Student: The target is Ivy, a bacterial inhibitor of vertebrate lysozyme. Its site combines loops, strands and helices, mixing aromatic and charged side chains.

Target: MRILLFLFVVSSLPISAKTFEIRGFKNASQLIWDDNFKLHINEFFGSKSKQYFWANEKISDQVKAGFSGAPDQVKALGSNAYIVSACRHQSCDEKSAYITNGDLELFAIIAYHCENNSGEIEFCSDGQLVIFYKNVSAKDLLSNHLINWKDDHAPKAAVVFENIN

Starting minibinder: HRILRRILQRISAILLRLRRRIRRRIIELQEQRRENAENGSGESEEEREELRRRIRRAFRLYSILTRISYRIYKILQQ

Here is the predicted structure of the unmutated complex.
């Protein structure tokens, strides 16, 4: 019983994901050209697929595409939190963001292909902020910064949380 | 190759215009669906299903063109 409980506890512990340090970068263009940042995006999302910017394909590729256009500067938010964002080339209303405080992290997008209550995909003209999290503490502590970011770009967008574990 | 880049840039511009046209069409079809539901239009179940299929096909086409446009963009950045 004690050995089985110990093994269960060890196997149920989340693998601690390291955050990506962004303070040394000026803007999103420097980040998306960095192979280690692209690798971090791949590791965060794995092979999961969903329709956000386009057909049901890897979320990681869509998040990278949201960093491919006009870059924003890396911005300090206080409490050791930093945010960086950009938009999609030729579709700059669709955006990606990354936020971290060194210990916790979130990715987010602003997208206009929304899932309705019936699970069907439709075009949603007000947009949708999708916040991707692996750690509930990250969701709880950092999401307000992303909501503020959303209000600057798509103030009517609904907020959706996606657990990406 | 300058000639290849110019061709890809032209294709990208055409795809952008097509994507914008399809986006407008999707909005129109979704508005039609919304109006039919609100007005009690008397449309058959088959007519409702056909409108839903049209919307899904338009989204698929939009997604395909968007993915092609992104692939062209990546090539042009090399």
């Amino acid at each position: 019983m004690r050995i089985l409980l110990f093994l269960f506890v060890v196997s149920s512990l989340p693998i601690s994901a390291k955050t990506f340090e962004i303070r040394g970068f000026k803007n999103a263009s420097q980040l998306i050209w960095d192979d280690n940042f692209k690798l971090h995006i791949n590791e965060f999302f794995g092979s999961k697929s969903k329709q956000y910017f386009w057909a049901n394909e890897k979320i990681s590729d869509q998040v990278k595409a949201g960093f491919s256009g006009a870059p924003d500067q890396v911005k300090a938010l206080g409490s050791n939190a930093y945010i960086v964002s950009a938009c999609r080339h030729q579709s700059c209303d669709e955006k990606s963001a990354y936020i971290t405080n060194g210990d916790l992290e979130l990715f987010a997008i602003i997208a206009y292909h929304c899932e309705n209550n019936s699970g069907e995909i439709e075009f949603c003209s007000d947009g949708q902020l999708v916040i991707f999290y692996k750690n509930v503490s990250a969701k709880d502590l950092l999401s307000n910064h992303l909501i503020n970011w959303k209000d600057d770009h798509a103030p009517k967008a609904a907020v959706v949380f996606e657990n990406i574990n | 190759h300058r000639i290849l880049r110019r061709i890809l840039q032209r294709i990208s511009a055409i795809l952008l215009r097509l994507r914008r046209r399809i986006r407008r069409r999707i909005i129109e079809l979704q508005e039609q669906r919304r109006e039919n539901a609100e007005n009690g239009s008397g449309e058959s179940e088959e007519e409702r299903e056909e409108l839903r299929r049209r919307i899904r096909r338009a989204f698929r086409l939009y997604s395909i063109l968007t993915r092609i446009s992104y692939r062209i963009y990546k090539i042009l950045q090399q």

How do they meet?

Tutor: All structures and binding effects here are computed, not measured. The binder's first helix lies against target Q90 and F123, while its second runs from target E120 past W54 to H89. Each mutant is compared with the baseline, the best design so far.

Student: After the binder mutations S63R and Y73M, does predicted binding go down?

Tutor: No, it stays about level, and the baseline stands. R63 trades a hydrogen bond to target A55's backbone for one to Q51. M73 keeps its packing but loses the bond to target S68. Gains and losses may cancel.

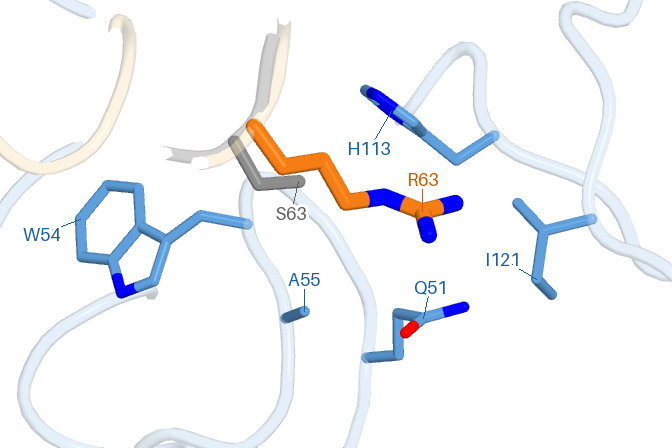
S63R near target Q51, W54 and A55, with the old side chain gray, the new orange and target residues blue. Dashes in these pictures mark polar contacts in a single prediction; the text goes by what most predictions agree on, which may be fewer bonds.

Student: Does F59R leave the target bound more firmly?

Tutor: No, less firmly, by prediction. Binder F59 rests against target H113, E122 and F123, whereas the mutant has no reliable placement. Partly burying a charge there may be costly.

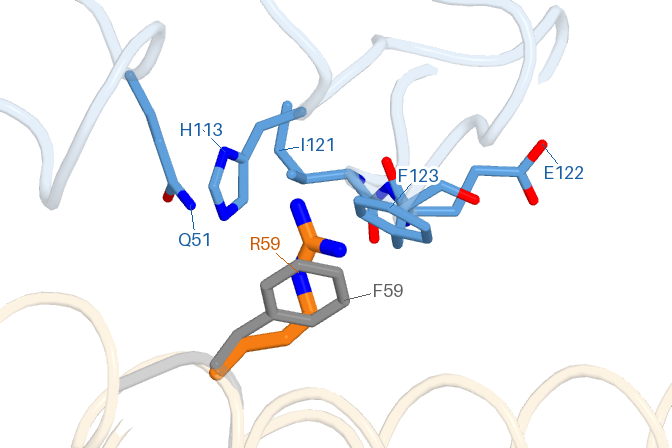
F59R overlaid on the baseline pose, near target H113, E122 and F123.

Student: Do F59V and Y62F make a better or worse binder?

Tutor: A worse one, as modelled, with an uncertain pose. Valine may underfill F59's space, but binder Y62, which grazes target F53 and H113, also loses its hydroxyl.

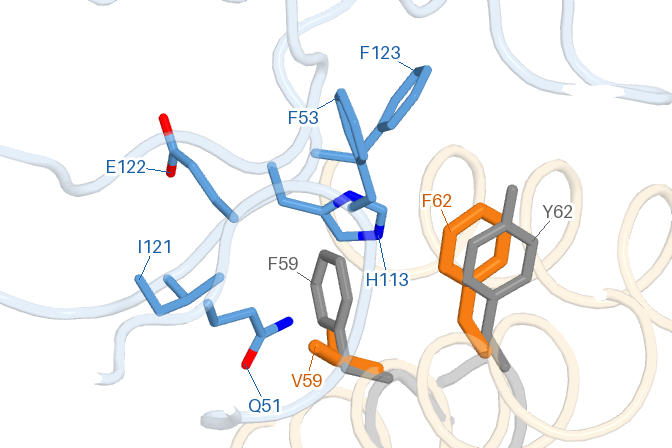
F59V and Y62F overlaid on the baseline pose, near target F53, H113 and F123.

Student: With R19K, R23H and Y73L, does predicted binding fall?

Tutor: Yes, it falls. The original residues hydrogen-bond to target Q90, pair with D93 and bond to S68's backbone, respectively. Their replacements cannot be placed reliably, so the cause is unresolved.

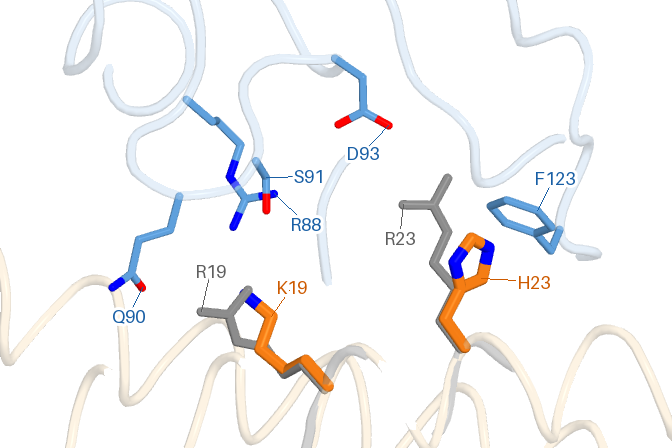
R23H and R19K overlaid on the baseline pose, near target Q90 and D93.

Student: Do R23K and F59M give a firmer hold?

Tutor: Yes, a firmer predicted hold, and both enter the baseline. Both residues still touch target F123, although K23 loses the salt bridge to D93 and M59 the contact with H113. These contacts don't explain the gain.

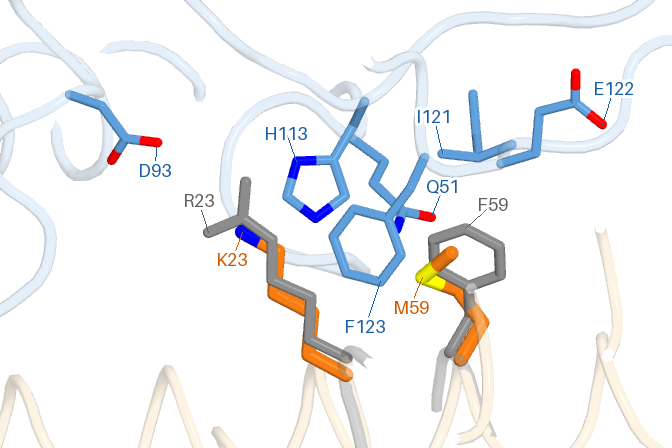
F59M and R23K near target D93, H113 and F123.

Student: Is the binder better or worse with R56V, Y62A and T66V?

Tutor: Far worse, computationally, with no dependable pose. In the baseline, R56 pairs with target E120, Y62 leans on F123 and T66 on W54. Removing the tyrosine ring may leave a gap, but that mutation isn't isolated.

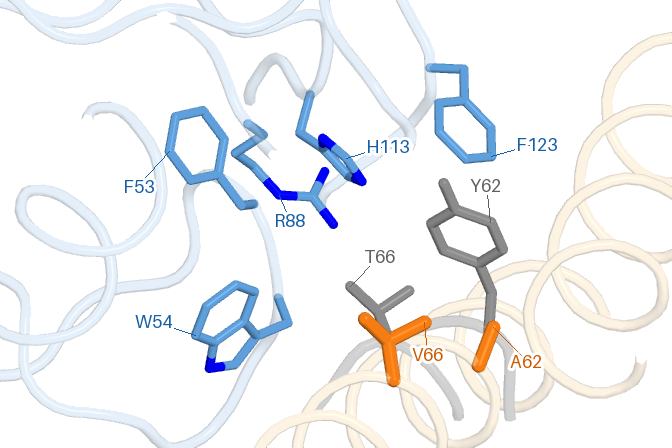
T66V and Y62A overlaid on the baseline pose, near target W54 and F123.

Student: After R52S and R56Y, does expected binding drop?

Tutor: No, it stays about level, and neither is kept. Both salt bridges to target E120 disappear, but binder R33 forms one, perhaps compensating.

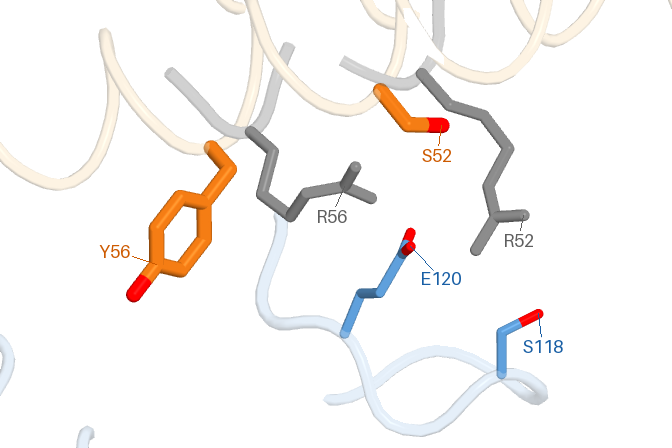
R52S and R56Y near target S118 and E120.

Student: Is the target held more firmly with S63Q?

Tutor: Yes, more firmly in the prediction, so Q63 is carried forward. It still lies against target W54 and A55 but loses serine's bond to the A55 backbone. A longer neutral side chain may fit better, though no new contact shows why.

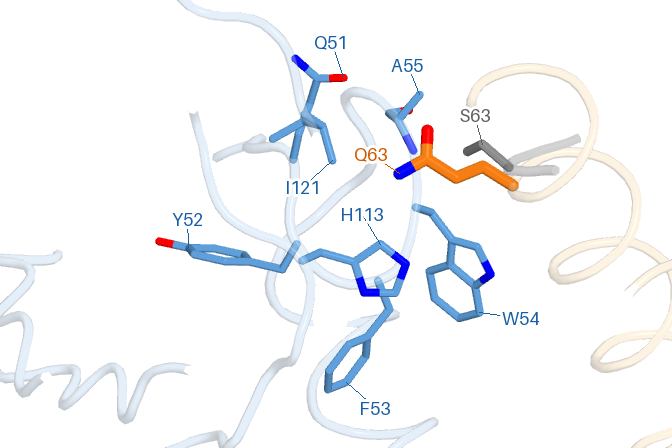
S63Q near target F53, W54 and A55.

Student: Do R52Y and Y62F improve or worsen the binder?

Tutor: They worsen predicted binding greatly. Binder Y52 replaces the salt bridge to target E120 with a hydrogen bond and packing, while F62 stays against target F123. Both mutants containing Y62F fare worse, hinting that the hydroxyl matters, but neither tests it alone.

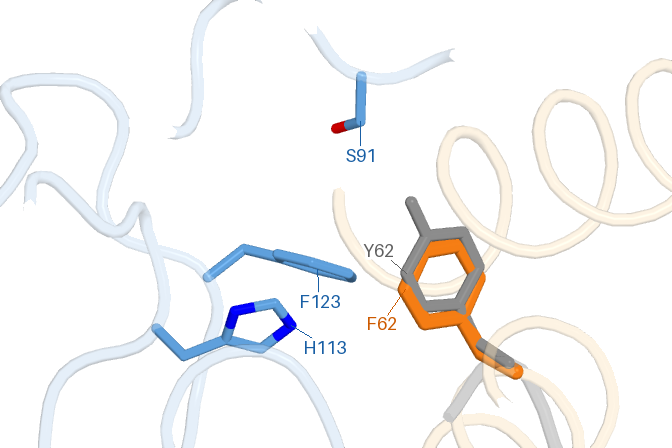
Y62F near target S91, H113 and F123.

Student: Does modelled binding go down after I27V and R67H?

Tutor: Yes, sharply. Binder position 27 only brushes target F123 either way. H67 still touches target W54 and E57, but this shorter, mostly neutral residue loses the E57 salt bridge, the likelier cause.

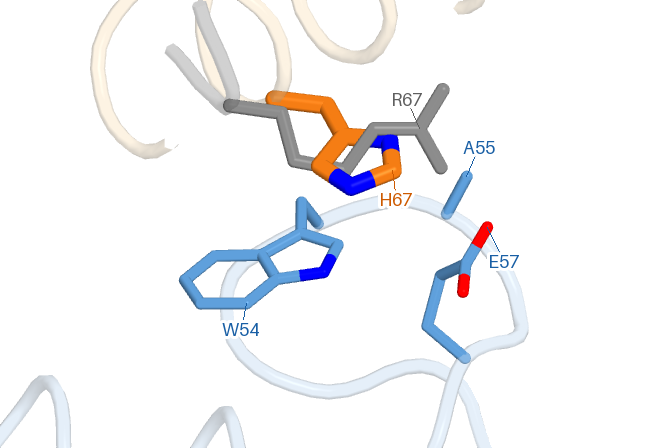
R67H near target W54, A55 and E57.

Student: Does R52P tighten the grip?

Tutor: No, the predicted grip loosens. Its salt bridge to target E120 goes, but the mutant with serine here tolerates that loss, so proline probably disturbs the second helix.

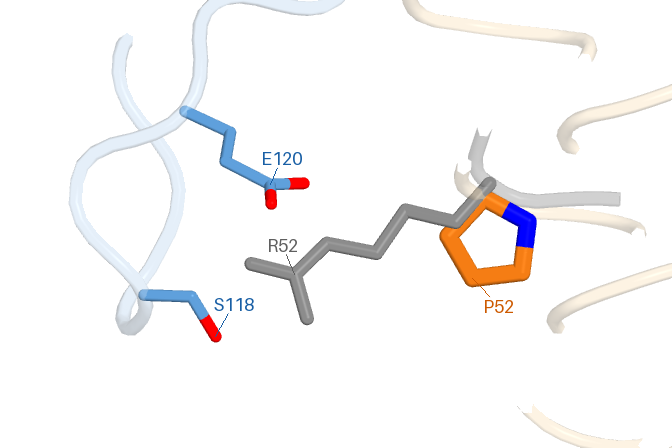
R52P near target S118 and E120.

Student: Does S12D give a better or worse binder?

Tutor: A worse one, by prediction. Binder S12 hardly reaches target Q90 in this baseline, whereas D12 hydrogen-bonds to it. That bond may not repay the cost of stripping water from a carboxylate.

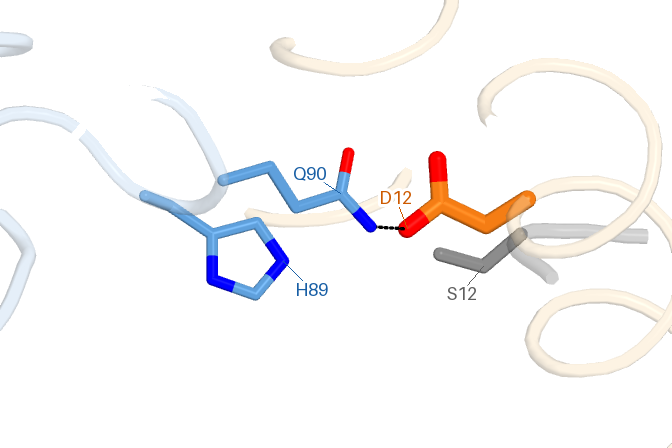
S12D near target H89 and Q90.

Student: After I26V, T66D and Q77N, does computed binding decline?

Tutor: No, it rises instead, making this the baseline. D66 keeps threonine's packing against target W54, adds a hydrogen bond to it and forms a salt bridge with R88. V26 and N77 retain contact with target F123 and W33, respectively. The new charge pair plausibly helps, but the mutations' effects cannot be separated.

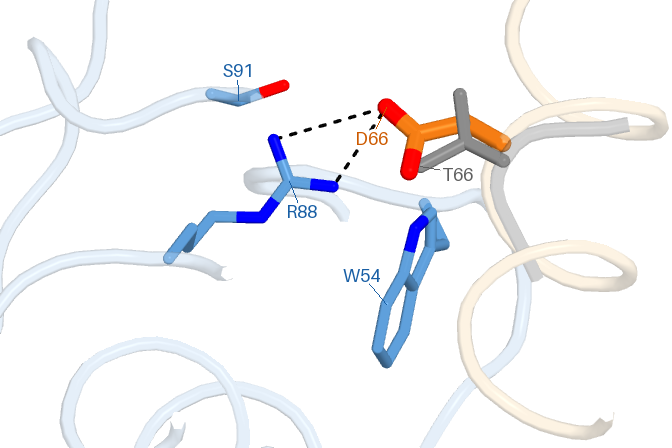
T66D near target W54, R88 and S91.

Student: Does Q30N hold the target more firmly than that baseline?

Tutor: No, less firmly, as modelled. Binder Q30 touches target E122 and hydrogen-bonds to F123's backbone, while N30 makes no lasting contact. One carbon shorter, its amide apparently cannot reach.

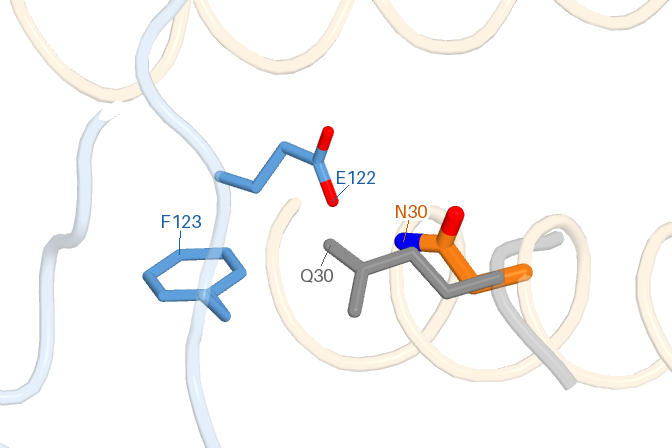
Q30N near target E122 and F123.

Student: Is the binder better or worse with M59L?

Tutor: Neither; predicted binding is comparable, and M59 stays. Leucine loses target H113 but keeps I121, E122 and F123, while binder Y62 picks up H113. Either hydrophobic side chain seems to suit this patch.

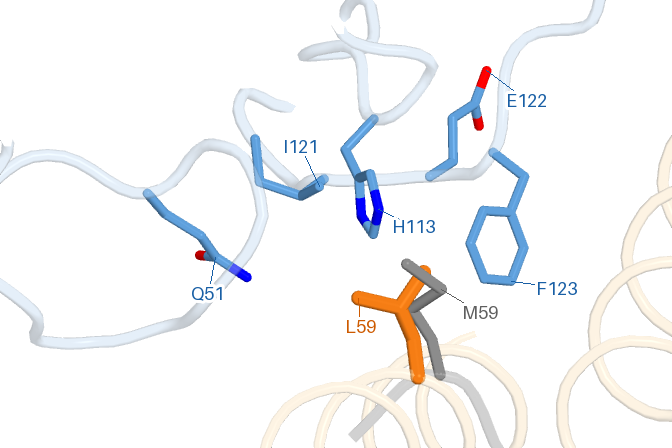
M59L near target H113, I121, E122 and F123.

Student: Which design is best overall?

Tutor: The one carrying R23K, I26V, F59M, S63Q, T66D and Q77N. It is predicted to bind far better than the start, with a confidently modelled interface.

Final sequence: HRILRRILQRISAILLRLRRRIKRRVIELQEQRRENAENGSGESEEEREELRRRIRRAMRLYQILDRISYRIYKILNQ

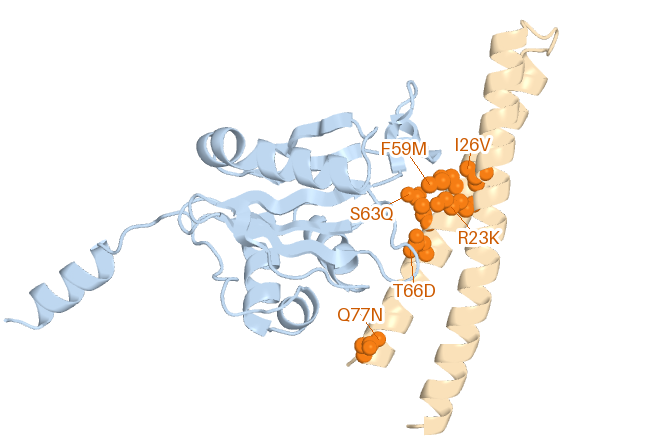
The final complex, with the target pale blue, the binder pale orange and side chains differing from the start as orange spheres.

Student: What does this target want from a binder?

Tutor: Around target F123, the predictions favor packing from binder K23, V26, I27 and Y62, methionine or leucine at 59, and glutamine at 30 to reach the backbone. Around target W54, they favor binder Q63 and Y70 alongside complementary charges: D66 facing target R88, and R67 facing target E57. The salt bridges from binder R52 and R56 appear more dispensable.

They disfavor arginine at binder position 59, proline at 52, aspartate at 12 and asparagine at 30. Replacing binder Y62 or R67 also looks risky, though that evidence comes only from combined mutations.